# Tuning a minibinder against a PssSM-02 prophage protein

The target, from the Pseudomonas prophage PssSM-02: MKLINARQVWTEAQHESNASISAVAIDKAQSAPIKKGQRMRRAEAVFAALGEDKEERIQVVRQKISISETRGTPAGRSTARAAHLATIGKVLRAIDTLPFQVQQFGHYLYHPAMNMKHLLNAVLLITAKAALQDLTSAKRVKAQYLVTLALQSYKGEVAGSAEWGPARVSAEMNTFFGVTIDSKNWTRDWLDLWESLKEVIKEVDIQAQQPLWQVIHAEKDQEAA

The starting binder, 81 residues long: SEESEELVKELVSFIKMFIKFFSNLILRESASSSSSSSSDEELEEKIKKIRKKILKEFKEFMKKALGLDSSEIEKIMKEAE

Predicted structure:
Amino acid sequence: MKLINARQVWTEAQHESNASISAVAIDKAQSAPIKKGQRMRRAEAVFAALGEDKEERIQVVRQKISISETRGTPAGRSTARAAHLATIGKVLRAIDTLPFQVQQFGHYLYHPAMNMKHLLNAVLLITAKAALQDLTSAKRVKAQYLVTLALQSYKGEVAGSAEWGPARVSAEMNTFFGVTIDSKNWTRDWLDLWESLKEVIKEVDIQAQQPLWQVIHAEKDQEAA
Amino acid sequence: SEESEELVKELVSFIKMFIKFFSNLILRESASSSSSSSSDEELEEKIKKIRKKILKEFKEFMKKALGLDSSEIEKIMKEAE
């Protein structure tokens, strides 16, 4: 994969992470509750399937198949696929270095199959960081709703859409929560909070991107060498 | 204490907010989808499933991120119902 943009790299890695039968098999072997002896047997089965203990016999079979089937297939295509999967692995490991809630926030923004869990954890994270405790009880409830709307507006902005204006925020507030904010008094009552939420969201977005930018820069340094 | 009761109120409010949001998201997407032939019973089952999933995720959050014990979590879950 070409590593130009951390946001695109996050999304592309999710497309590949579910495609590998080998990754699924290893994940199942690691996720099951295992006694010590059972772990050894599963590791041995994985290595046996890869042919490590019977390498000479497997190579003879591969030679016969290769002579009859693969004369026209360039070796460079299998090497390019292996390099692509290795780069995907680096990206997935970089995402794994993030705190769990930041990972979920990044998945909310960038996962091609975003789900409810991603949004739930993103809202919890932004709410915790926004420090809403100084608001009155009534305003605090609407502020909690506003976190959810600010995240939706921001996700659209990442994808190239315009930021939501006061009329749309008011309409979405009513649609999803059944409450009203007065869009005529937006600047007085809500604009400072809205902009503060957007700044918190931007900070977390930058944090989520940092380990991926490290992978991108490391890959460029390897190419220059 | 007053701080503990305020935390319980805020968590209950947040759980109810989330249930309301996702329930209305399901209804909005159902109304605009090409699969708009969903029956009221199918929509109600989807809403029941999402409610259960939200409560499960909040239970995990309260336990792992906030360090609340089982008694506090059960009180919050009951109040949010």

The site was a mostly helical surface of the target, with a greasy stretch at M116, L119, L120, V123 and L124, an aromatic pair at F176 and F177, and polar residues including R140, Q144, T148 and Q152. The binder laid its first helix across this surface, while its second helix covered the stretch from target M116 to L124. Every structure and effect on binding here was computed, not measured. Each mutant was built on the current lead, beginning with the starting design.

1. N24D, placed in the starting design, shifted predicted binding sharply for the worse. Binder N24 had rested on target F176 and hydrogen-bonded to its backbone, but the mutant had no reliable bound structure. Aspartate is similar in shape yet cannot donate a hydrogen bond, so it probably left a negative charge facing a backbone carbonyl.

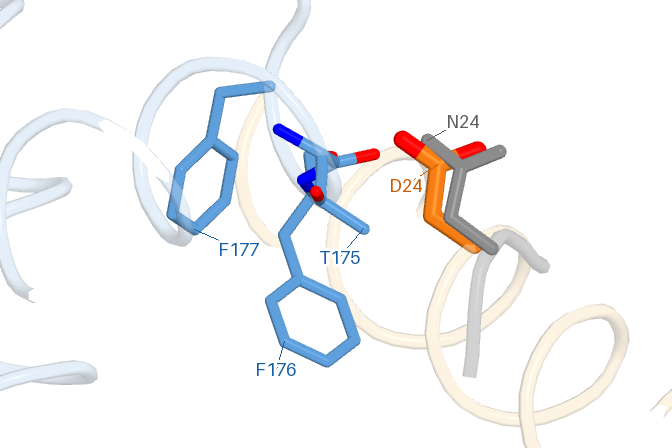
N24D near target T175, F176 and F177, with the old side chain gray, the new one orange and target residues blue. Dashes in these pictures mark polar contacts in a single prediction; the text follows the consensus of the predictions, so the two can differ.

2. The binder bearing F21N fell far below the current lead in predicted binding. Binder F21 had nestled among target L119, T148, Q152, F176 and F177, and with asparagine there the model could not place the binder convincingly. A small polar side chain likely left this largely hydrophobic pocket unfilled.

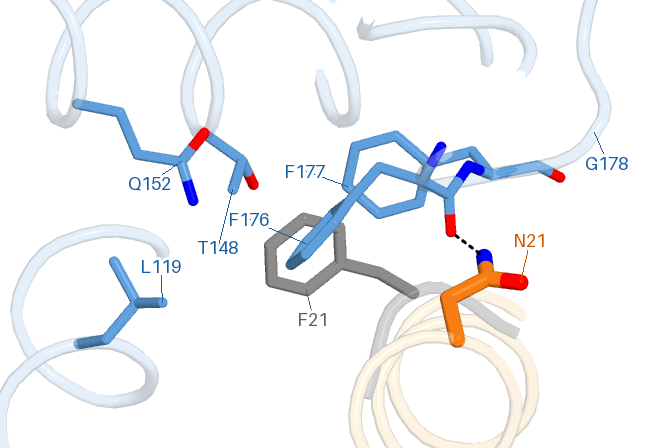
F21N among target L119, T148, Q152, F176 and F177.

3. The predicted outcome of F14I+F21Y for engagement of the target was an improvement, and this mutant became the lead. The binder shifted, and its Y21 kept the old ring's neighbors while adding a hydrogen bond to target Q152. The smaller I14 held on to target L124 and Q144 but let go of V123 and T127. The new hydrogen bond is an appealing explanation, though neither substitution was tried alone.

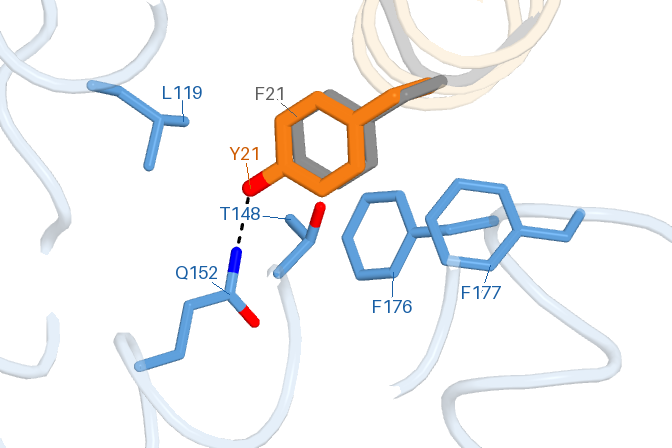
F21Y with target L119, T148, Q152, F176 and F177.

4. N24M, placed in the current lead, moved computed binding in the unfavorable direction. In a shifted pose, the methionine lay against target T175 and F176, but the hydrogen bond to the F176 backbone was gone. As with aspartate, losing the donor seems to have mattered, and extra packing did not make up for it.

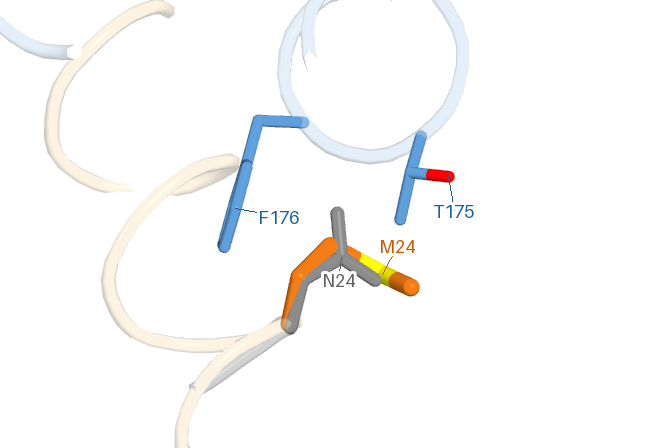
N24M beside target T175 and F176.

5. The binder bearing F18T+I26V underperformed the current lead in the prediction. Binder F18 had covered target L119, L120 and V123, whereas threonine only grazed L120. Position 26 made no lasting target contact with either residue, so the lost ring is the likelier cause.

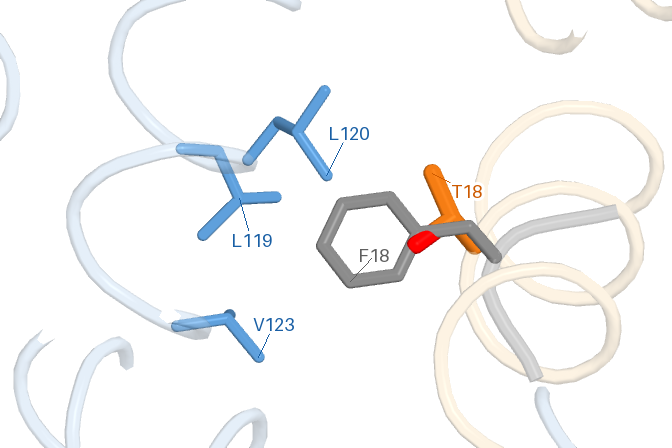
F18T facing target L119, L120 and V123.

6. The modelled outcome of E6Q+F18Y was a large loss, with no trustworthy complex to inspect. Earlier, binder E6 had formed a salt bridge with target R140, and F18 had sat on L119, L120 and V123. Glutamine removes the charge, and tyrosine may have pushed a hydroxyl into a greasy spot. Either could have been responsible.

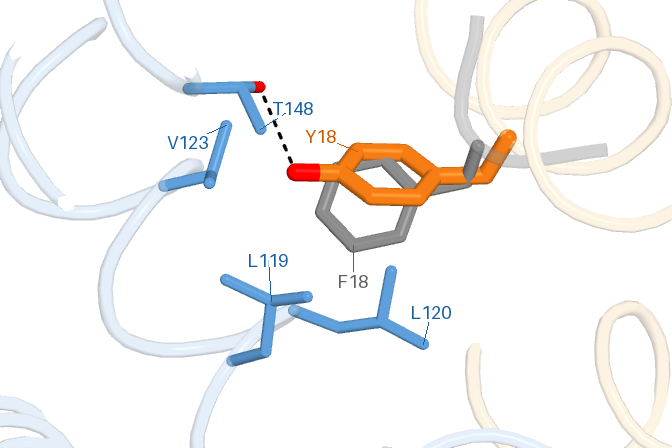
F18Y near target L119, L120, V123 and T148.

7. M17G+K46L shifted predicted binding favorably, and both substitutions were carried forward. Binder M17 had leaned on target Q144, Y145 and F177, while glycine merely brushed Y145 and F177. Position 46 stayed clear of the target before and after. These contacts do not explain the gain, although the binder moved, and removing bulk may have let its helix settle differently.

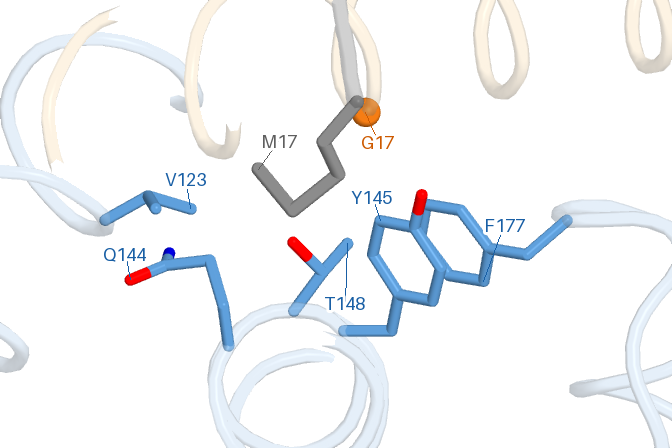
M17G next to target Q144, Y145 and F177.

8. The binder bearing K20I+E29T was predicted to do worse than the current lead. Isoleucine touched target F177 just as lysine had, and binder T29 picked up only glancing contact with target R42 and A43. The contacts offer no clear cause. Both new residues are beta-branched, which may have suited the helix less well.

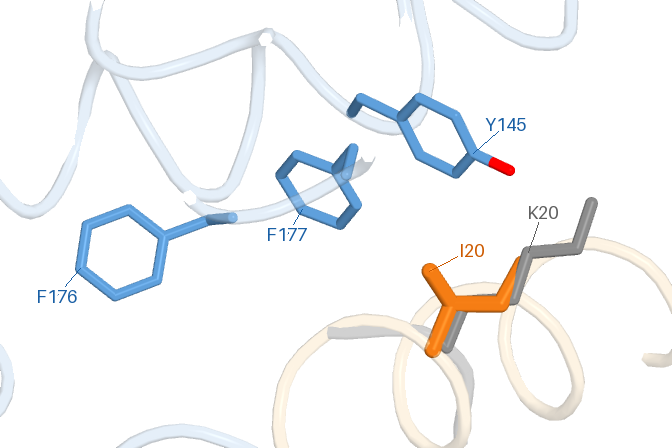
K20I near target Y145, F176 and F177.

9. For predicted engagement of the target, I14F+L46A amounted to a loss. Restoring the binder's phenylalanine regained target V123 and T127 alongside L124 and Q144, while position 46 remained out of contact. Touching more of the target was not enough, though the cost could have come from alanine weakening the binder's own structure.

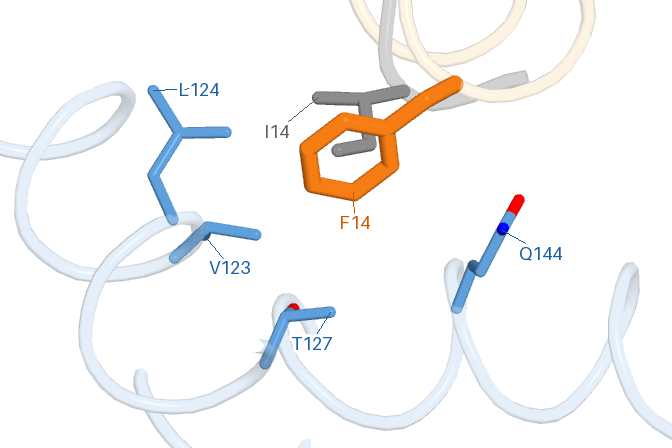
I14F against target V123, L124, T127 and Q144.

10. K49W left computed binding about where it was, and the lead stayed unchanged. Binder K49 had no lasting target contact, but tryptophan reached target M40, A43, E44 and F47. As the pose shifted, binder I26, L27 and S30 also met that region, and the salt bridge from binder E6 to target R140 disappeared. Gains at one end seem to have been offset at the other.

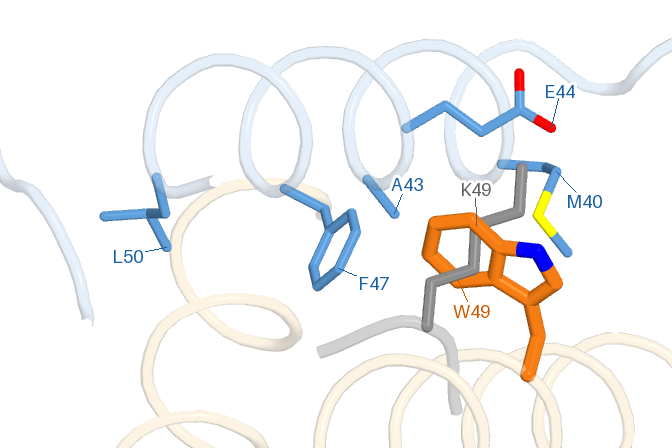
K49W with target M40, A43, E44 and F47.

11. The binder bearing F18H far outperformed the current lead in predicted binding and replaced it. The phenylalanine had faced target L119, L120 and V123, but histidine packed against Y145 and F177 and hydrogen-bonded to T148. The binder repositioned, so that its E10 formed a salt bridge with target R140 and its E6 met S137, while its I54 left M116. A compact polar ring appears to offer a mix of packing and hydrogen bonding that threonine and tyrosine did not. Those were tried before M17G, however, which may have cleared room beside target Y145 and F177.

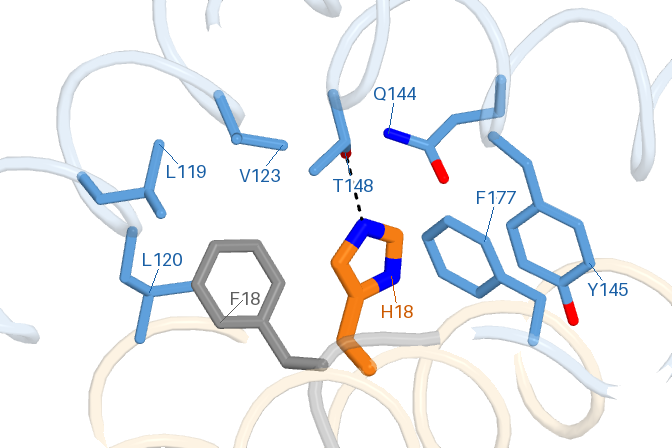
F18H with target L119, L120, V123, Y145, T148 and F177.

12. The predicted result of F22W+N24L was a steep loss, and no dependable pose emerged. Binder F22 had fitted against target M116, L119 and L120, and N24 had by now been hydrogen-bonding to the backbones of both T175 and F176. Tryptophan may have been too bulky, and leucine cannot make those bonds, but their effects could not be separated.

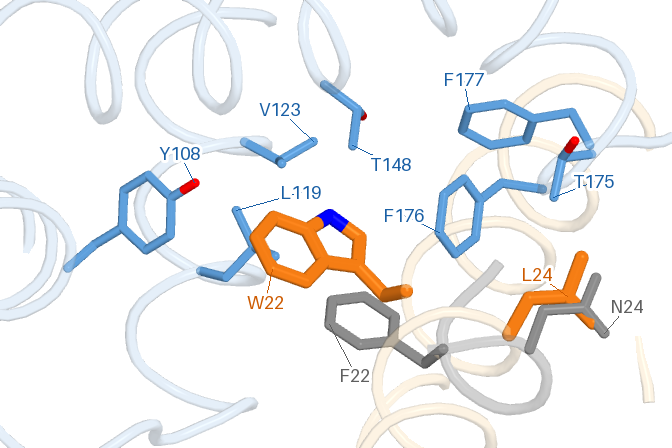
F22W+N24L near target L119, V123, T175, F176 and F177.

13. H18K+N24Q, placed in the current lead, shifted modelled binding strongly for the worse and left the binder's placement uncertain. Lysine gave up the ring that had packed on target Y145 and F177 and bonded to T148. Glutamine kept an amide, but its extra carbon may have carried it past the backbone of target T175 and F176. Either change might account for the result.

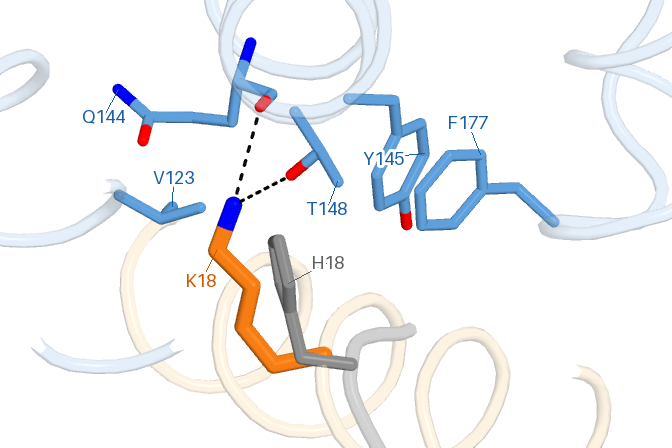
H18K near target Q144, Y145, T148 and F177.

14. The binder bearing E10K+I14L trailed the current lead by a wide margin in the prediction. Binder E10 had packed on target R140 and V141 and paired with the arginine's charge, whereas lysine only skimmed Q144. Leucine kept target Q144 but lost V141. The pose shifted, pulling binder H18 off target Y145, E6 off S137 and F61 off A128, although H18 gained L120 and I54 regained M116. Repulsion from R140 is a plausible cause, with leucine possibly contributing.

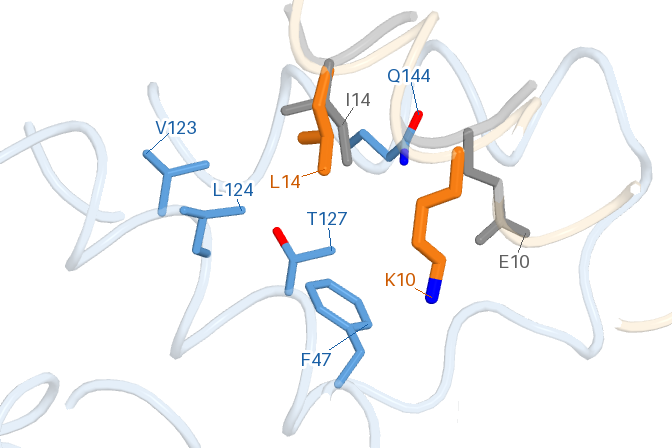
E10K+I14L with target V123, L124, T127 and Q144.

15. The computed outcome of S13D+K53I was an improvement, making this mutant the lead. Binder D13 behaved like serine, touching target V141 and hydrogen-bonding to Y145 through its own backbone. Binder K53 had sat close to the like charge of target K117, while isoleucine only lightly touched target E52, K117 and L120. Relief of that repulsion is a reasonable guess, though a role for aspartate cannot be excluded.

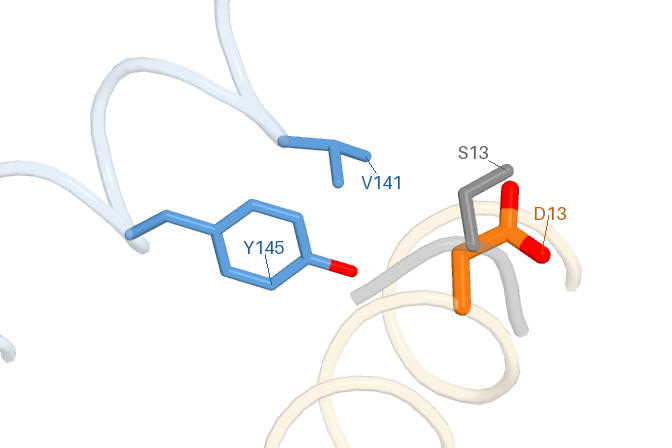
S13D beside target V141 and Y145.

That last mutant was the best design overall: SEESEELVKELVDIIKGHIKYFSNLILRESASSSSSSSSDEELEELIKKIRKIILKEFKEFMKKALGLDSSEIEKIMKEAE

It carried S13D+F14I+M17G+F18H+F21Y+K46L+K53I, had a confidently modelled interface, and was predicted to bind far better than the starting design.

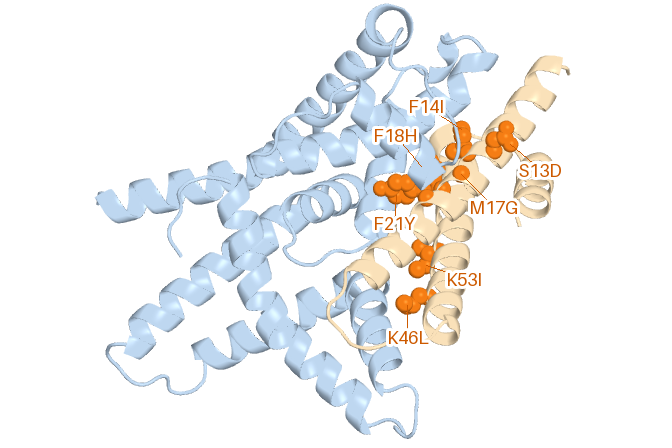
The final complex, with the target pale blue, the binder pale orange and side chains that differ from the start as orange spheres.

For this target, the predictions favor a first helix that combines rings with well-placed hydrogen bonds. Binder position 21 suits an aromatic residue in the pocket by target F176 and F177, with tyrosine also reaching Q152. Position 18 favors histidine against target Y145, T148 and F177, at least with glycine at 17. Position 24 favors asparagine, whose short amide meets the backbone of target T175 and F176.

Around that core, the best model placed binder I14 on target V141 and Q144, and F22, L25, I50, I54, F58 and F61 along the surface from target M116 to A128. Salt bridges joined binder E10 to target R140, R28 to E172, K49 to E52 and E57 to K117. The predictions argue against replacing binder N24 or putting a small polar residue at 21 and, more tentatively, against positive charges facing target R140 or K117. Added hydrophobic contact alone did not reliably help.